# Designing a minibinder against levodione reductase

A tyrosine projects from a helix of levodione reductase, between a hydrophobic patch and a pair of arginines. The starting 71-residue minibinder lays its helix across this site and pairs its third strand with a target strand. A structure prediction model supplies every structure and outcome here, and none is measured.

Target sequence: MAAPVVPGNRLLNKVAIITGASSGLGRAIAVRYAAEGAKVVCADLTPSARPKASGETEVETHKLIQQNGSEAEFVKADVGDAGEMEALVEKTVRLFGRVDV

Starting binder: QNVYAEARLELEFDEEKGEYYAEVEIRIIEVDGVLIVIPEEPGDEEFSAKQYEEIAEEALNLSEEVLKAAQ

Predicted starting complex, target first:
């Protein structure tokens, strides 16, 4: 991430759950979606990023997004479990969505 | 009903630069206005910064299509 001013708005006010968000592709996608104005749920089994070969530990994805000025939260979820995925969506709506009645 | 899309991305091997070919699958589901983005890596631990950017851009394009279809 370069500047604190976020230039993108392709996903402004959208809510997204990114699976595998703690590292790799999921991390990269989560950071980009937040930069485009999305509120992001970083879904993974652990918030911890993979240690680098140098022994350094990266900032957790949701905290990196928050440091960049965007909204993100971590939610633990096993995406291979249909029940956990349903709960993940419900929790995401509570975190970032409006309650529908 | 949920809106679903899937894309497979083939990252070309550039023999002159020594970058590796990789295939990435991205699945996107829209549920009640929420995007669910499920990227699957081919087991390669590391992509170049350019490859990550290309993959994120494609995920964005796909998400926009899903959102439009859900309206």
């Amino acid at each position: 991430m370069a500047a604190p001013v976020v230039p993108g708005n392709r996903l402004l006010n959208k809510v997204a759950i990114i699976t595998g968000a703690s590292s790799g592709l999921g991390r990269a996608i989560a950071v980009r979606y937040a930069a485009e104005g999305a509120k992001v749920v970083c879904a993974d089994l652990t918030p911890s990023a993979r240690p680098k070969a140098s022994g350094e530990t990266e900032v957790e994805t949701h905290k990196l997004i928050q440091q960049n000025g965007s909204e993100a939260e971590f939610v633990k979820a096993d995406v291979g479990d249909a029940g956990e995925m349903e709960a993940l969506v419900e929790k995401t709506v509570r975190l970032f969505g409006r309650v529908d009645v | 009903q949920n809106v679903y899309a899937e894309a497979r991305l083939e990252l070309e091997f550039d023999e002159e630069k020594g970058e590796y070919y990789a295939e990435v699958e991205i699945r996107i589901i829209e549920v009640d206005g929420v995007l669910i983005v499920i990227p699957e890596e081919p087991g390669d631990e590391e992509f170049s910064a350019k490859q990550y950017e290309e993959i994120a851009e494609e995920a964005l394009n796909l998400s926009e299509e899903v959102l439009k279809a859900a309206q």

Substitutions are always in the binder. Each design is compared with the parent sequence, the best so far.

## p.Leu35Ile/p.Phe47Ile/p.Tyr52Gln

Is this variant expected to keep, gain or lose binding?

Result: Likely to keep it, and the parent sequence stays. Ile35 preserves the backbone hydrogen bonds to target Val15 and Ile17. Loop residue 47 leaves target Leu25, while helix residue 52 loses Gly24 but still meets Leu25 and Ala28. New packing elsewhere may compensate.

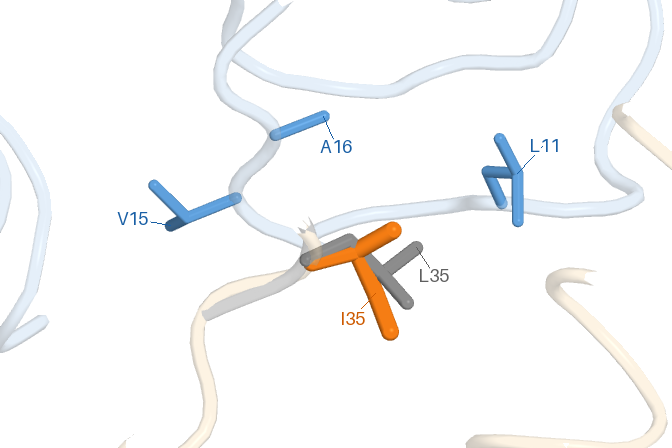
p.Leu35Ile beside target Leu11, Val15 and Ala16, with the old side chain gray, the new orange and target residues blue. Here and below, any dashes link polar atoms that lie close in one sampled model; some don't hold up in repeat predictions, and the text doesn't count them.

## p.Glu41Tyr/p.Ala59Tyr/p.Glu64Trp

Is this set predicted to be affinity-enhancing, affinity-reducing or affinity-neutral?

Result: Affinity-reducing in the model. Loop residue 41 loses its hydrogen bond to the target's Leu25 backbone, and helix residue 64 its salt bridge to Arg10. Tyr59 reaches only what alanine already did, target Ile29 and Tyr33. Aromatic bulk seems a poor exchange for those polar bonds.

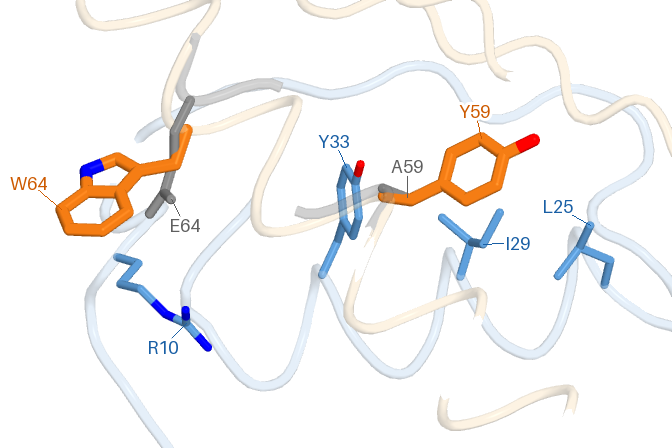
p.Ala59Tyr/p.Glu64Trp with target Arg10, Ile29 and Tyr33.

## p.Ala59Val/p.Leu60Glu/p.Leu67Met

How does predicted affinity change?

Result: It falls. In the binder helix, Leu60 packs against target Arg10, Leu11, Arg32, Tyr33 and Glu36. Glutamate gives up much of that packing, takes over the arginine salt bridges from binder Glu57 and sits near the like-charged Glu36, a plausible penalty. Val59 keeps alanine's partners, and Met67 adds target Leu11.

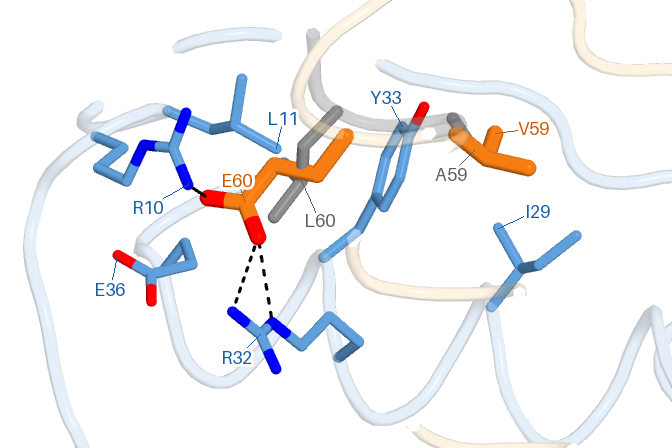
p.Leu60Glu/p.Ala59Val with target Arg10, Ile29, Arg32, Tyr33 and Glu36.

## p.Gln1Ser/p.Glu45Lys/p.Ile55Met

Keep or toss, going by predicted binding?

Result: Keep; modelled binding improves, and this becomes the parent sequence. Loop positions 1 and 45 make no steady target contact. Helix residue Met55 covers target Leu25, as isoleucine did. Binder Ile26 replaces Val24 against Leu25, Ala56 gains target Ile29, and the Leu60 backbone hydrogen-bonds to target Tyr33. Flexible methionine may ease the fit, but its contribution is not isolated.

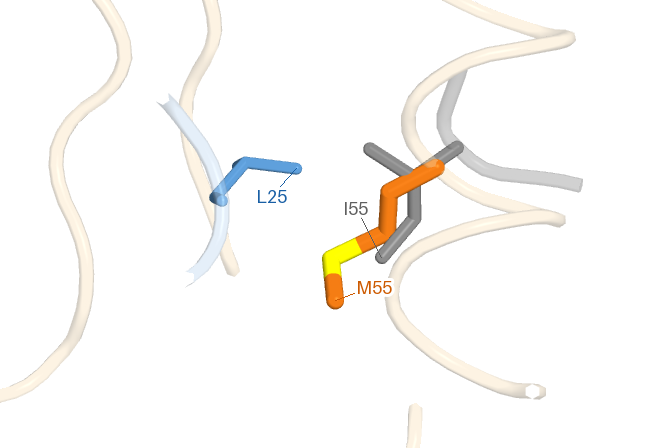
p.Ile55Met with target Leu25.

## p.Pro39Thr/p.Tyr52Thr/p.Ala59Ile

Does this set cost anything in predicted binding?

Result: Yes, predicted binding weakens. Strand residue 39 trades packing on target Leu25 and Ile29 for hydrogen bonds to Thr19. Thr52 only grazes target Leu25 and Ala28, and Ile59 leaves Tyr33 for Leu25. The new polar bonds apparently cannot repay the lost hydrophobic cover.

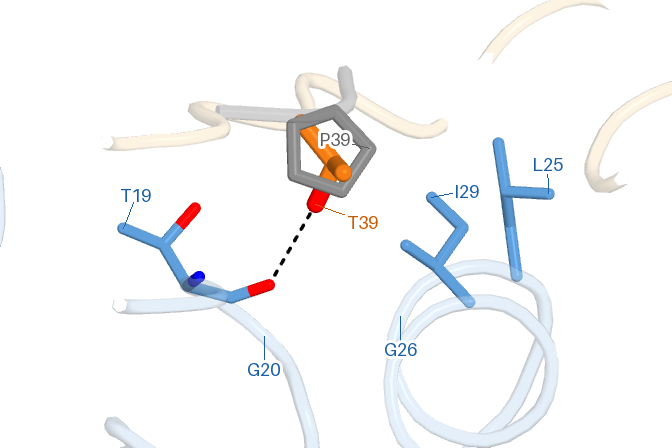
p.Pro39Thr with target Thr19, Leu25 and Ile29.

## p.Pro39Val/p.Met55Val

Should we expect this variant to keep, gain or lose binding?

Result: Likely to keep it, with no change of parent sequence. Val39 covers target Leu25 and Ile29 as proline does, and Val55 retains Leu25 while adding Ile29. Nonpolar character seems to matter more here than exact shape.

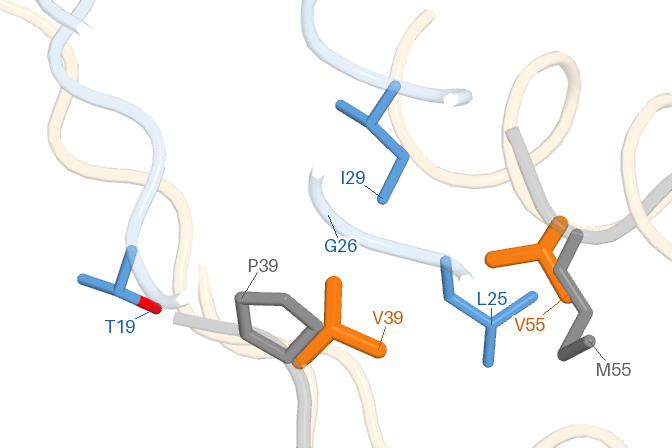
p.Pro39Val/p.Met55Val with target Leu25 and Ile29.

## p.Glu40Asn/p.Ala49Glu

Which predicted category fits: affinity-enhancing, affinity-reducing or affinity-neutral?

Result: Affinity-enhancing in the model, so both substitutions join the parent sequence. Neither strand position 40 nor helix position 49 steadily touches the target, before or after. The contacts do not explain the gain.

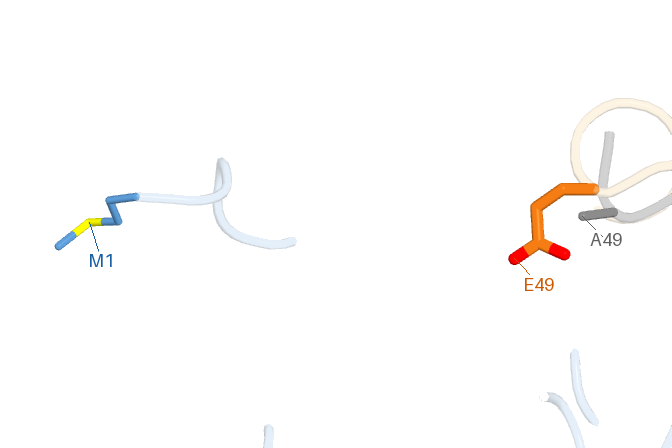
p.Ala49Glu with target Met1.

## p.Leu9Tyr/p.Glu30Leu/p.Tyr52Asn

What happens to predicted affinity?

Result: It falls. Strand positions 9 and 30 lie outside the interface. Asn52 keeps target Leu25 but loses Gly24 and Ala28, while binder Ala56 shifts from target Arg32 to Ala28. Asparagine may be too short to replace the ring, although the other substitutions could disturb the binder's fold.

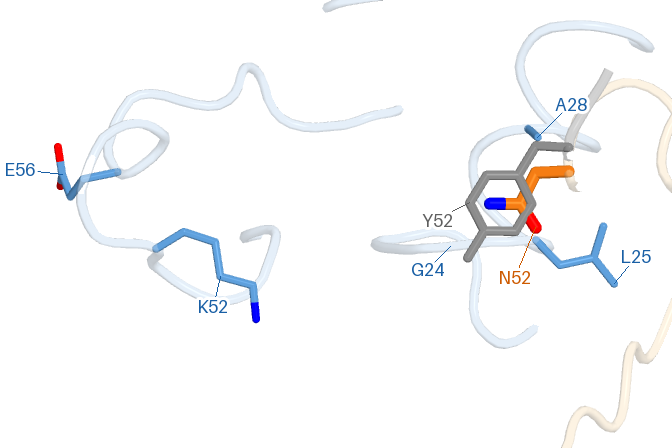
p.Tyr52Asn with target Gly24, Leu25 and Ala28.

## p.Tyr52Asn/p.Glu57Asp

On modelled binding, is this pair one to keep or toss?

Result: Toss; modelled binding worsens. Asn52 scarcely reaches the target patch that tyrosine covers. On the same helix, Glu57 forms salt bridges with target Arg10 and Arg32, whereas the shorter aspartate holds only Arg32. Reach appears to matter as well as charge.

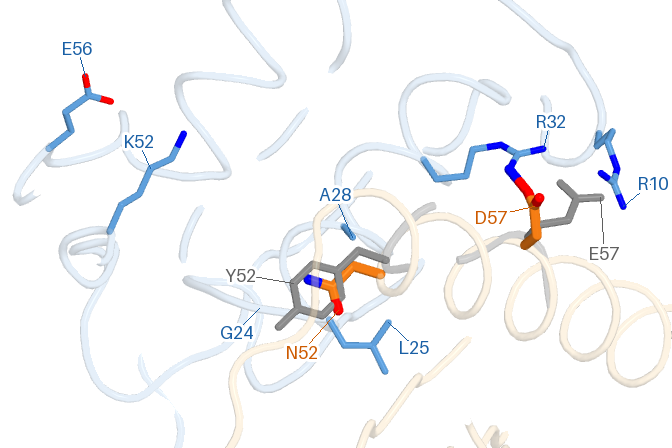
p.Tyr52Asn/p.Glu57Asp with target Arg10, Gly24, Leu25, Ala28 and Arg32.

## p.Gly33Ala/p.Leu60Gly/p.Asn61Lys

Is there any predicted cost to binding?

Result: Yes, a large one: the model cannot place the binder with confidence, so explanations are tentative. Gly60 removes leucine's broad packing and may loosen the helix. Lys61 puts positive charge where asparagine hydrogen-bonds to target Arg10. Ala33 may strain a loop that only brushes target Val15.

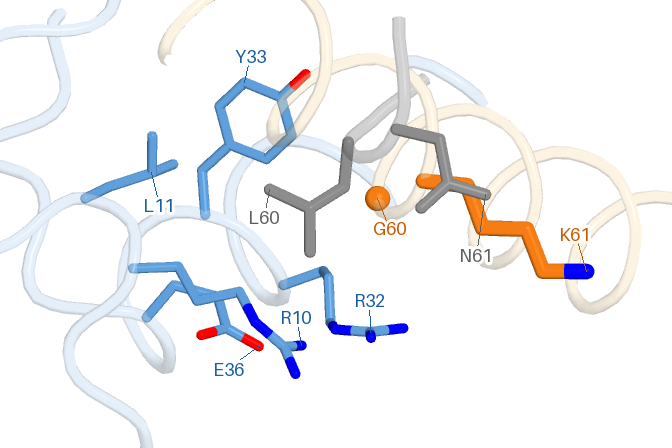
p.Leu60Gly/p.Asn61Lys with target Arg10, Leu11, Arg32, Tyr33 and Glu36.

## p.Asp32Glu/p.Tyr52Lys/p.Leu60Met

Is binding expected to hold, strengthen or weaken?

Result: Likely to weaken. Met60 retains all of leucine's partners, and loop residue Glu32 merely skims target Val93. Lys52 meets target Leu25 and Ala28 but loses Gly24. Glutamine does likewise in a design without a predicted penalty, so lysine's charge, near target Arg32, is a possible cause. The contacts leave this unsettled.

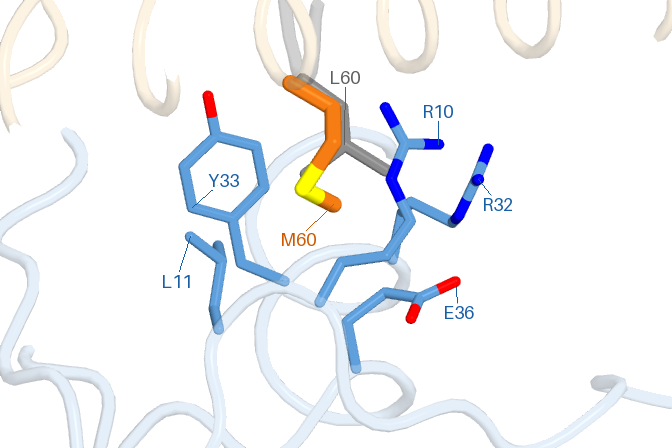
p.Leu60Met with target Arg10, Leu11, Arg32, Tyr33 and Glu36.

## p.Tyr52Asn/p.Asn61Asp

Would the model class this pair as affinity-enhancing, affinity-reducing or affinity-neutral?

Result: Affinity-reducing, as modelled. Asn52 touches target Gly24 and Leu25 but misses Ala28. Helix residue 61 turns its hydrogen bond with target Arg10 into a salt bridge. That looks attractive on paper, yet either substitution could be responsible for the decline.

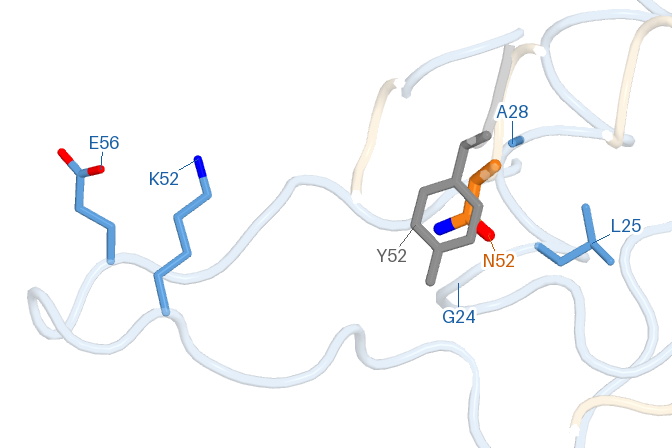
p.Tyr52Asn with target Gly24, Leu25 and Ala28.

## p.Ala56Gln/p.Ala59Met

How does predicted affinity respond?

Result: It falls sharply. Both alanines face the target helix. Gln56 moves from target Ile29 to Ala28 while keeping Arg32, and Met59 gains no new partner. Binder Tyr52 loses target Ala28, and the Leu60 backbone loses its hydrogen bond to Tyr33. Longer side chains probably wedge the helices apart.

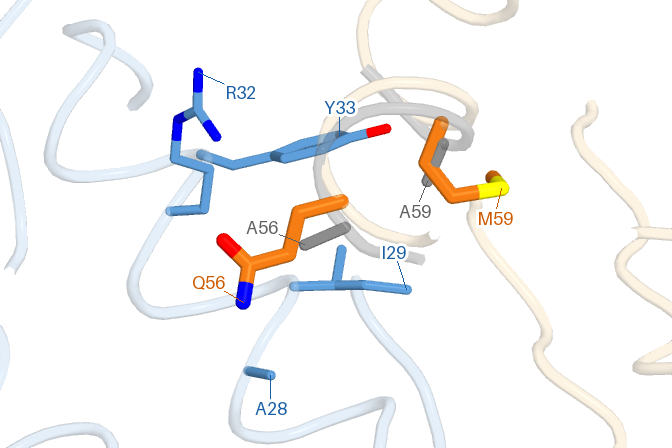
p.Ala56Gln/p.Ala59Met with target Ala28, Ile29, Arg32 and Tyr33.

## p.Lys50Ala/p.Tyr52Asn/p.Glu57Asp

Does predicted binding say keep or toss?

Result: Toss; predicted binding worsens. Helix position 50 has no steady target contact as lysine or alanine. Again Asn52 has only a faint hold on target Gly24, Leu25 and Ala28, and Asp57 misses Arg10. Adding Ala50 does not rescue that shortened pair.

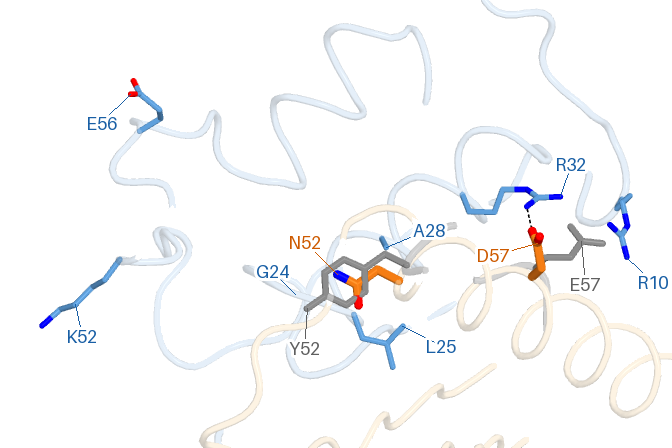
p.Tyr52Asn/p.Glu57Asp beside target Arg10, Gly24, Leu25, Ala28 and Arg32.

## p.Glu15Asp/p.Asn61Asp

Does this pair carry a predicted binding cost?

Result: Yes, modelled binding weakens. Loop position 15 stays clear of the target, and Asp61 again forms a salt bridge with target Arg10. The contacts show no obvious defect. Since binder Glu57 and Glu64 already engage that arginine, another acid may crowd negative charge together.

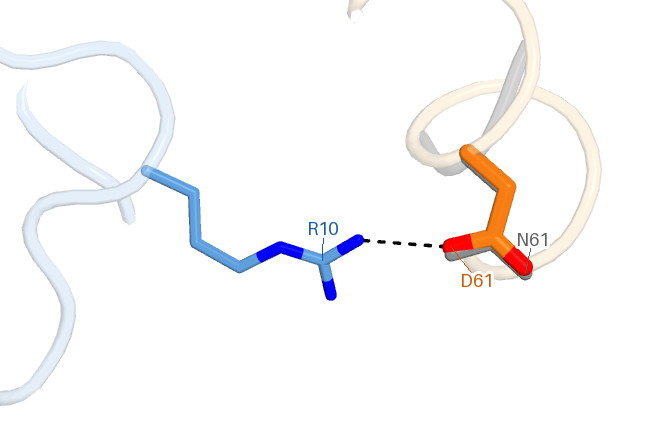
p.Asn61Asp with target Arg10.

## p.Leu35Asn/p.Ile36Glu/p.Ser63Gln

Is this variant likely to keep, gain or lose binding?

Result: Likely to lose it by a wide margin, with no reliable bound arrangement predicted. In the pairing strand, Leu35 packs on target Ala16, and Ile36 lies lightly against Ile17, Met85 and Val89. Polar replacements probably suit this nonpolar setting badly. Glutamine may also be too long to reproduce the hydrogen bond from helix residue Ser63 to target Tyr33.

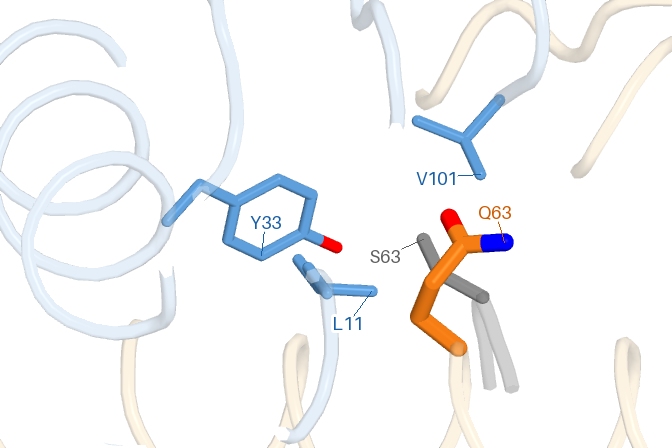
p.Ser63Gln with target Leu11, Tyr33 and Val101.

## The resulting binder

The best design carries p.Gln1Ser/p.Glu40Asn/p.Glu45Lys/p.Ala49Glu/p.Ile55Met. It is predicted to bind better than the starting binder, with a confidently modelled interface.

Final sequence: SNVYAEARLELEFDEEKGEYYAEVEIRIIEVDGVLIVIPNEPGDKEFSEKQYEEMAEEALNLSEEVLKAAQ

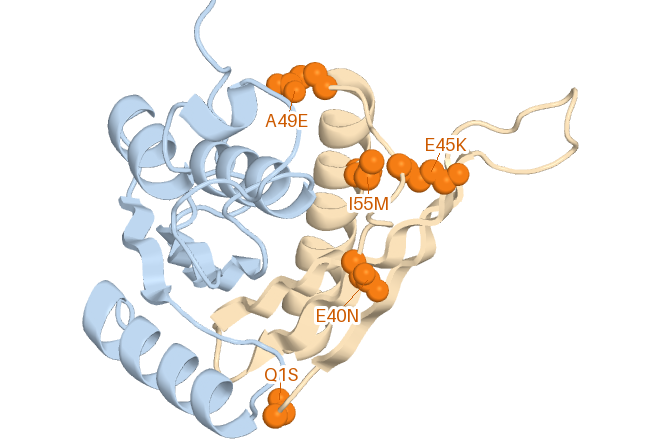
The final complex, with the target pale blue, the binder pale orange and side chains that differ from the start as orange spheres.

## What this target wants

Every design combines substitutions, so preferences at single positions are inferences.

The predictions favor a nonpolar strand at binder positions 34 to 37, paired by its backbone with target Val15, Ile17 and Thr19. They also favor hydrophobic cover for target Leu25 and Ile29: proline or valine at 39, and methionine or valine at 55. Tyrosine at 52 spans target Gly24, Leu25 and Ala28. Glutamine is tolerated there in one combination, but designs with asparagine, threonine or lysine fare worse.

Along the binder helix, the predictions favor alanine at 56 and 59 for close approach, leucine at 60 for broad packing, and serine at 63 to hydrogen-bond with target Tyr33. Glu57 reaches both target arginines, while neutral Asn61 and acidic Glu64 engage Arg10. In the loop, Glu41 hydrogen-bonds to the target's Leu25 backbone.

They argue against bulk at 56 and 59, glycine or glutamate at 60, a shorter acid at 57, either charge at 61, and polar replacements at 35 and 36.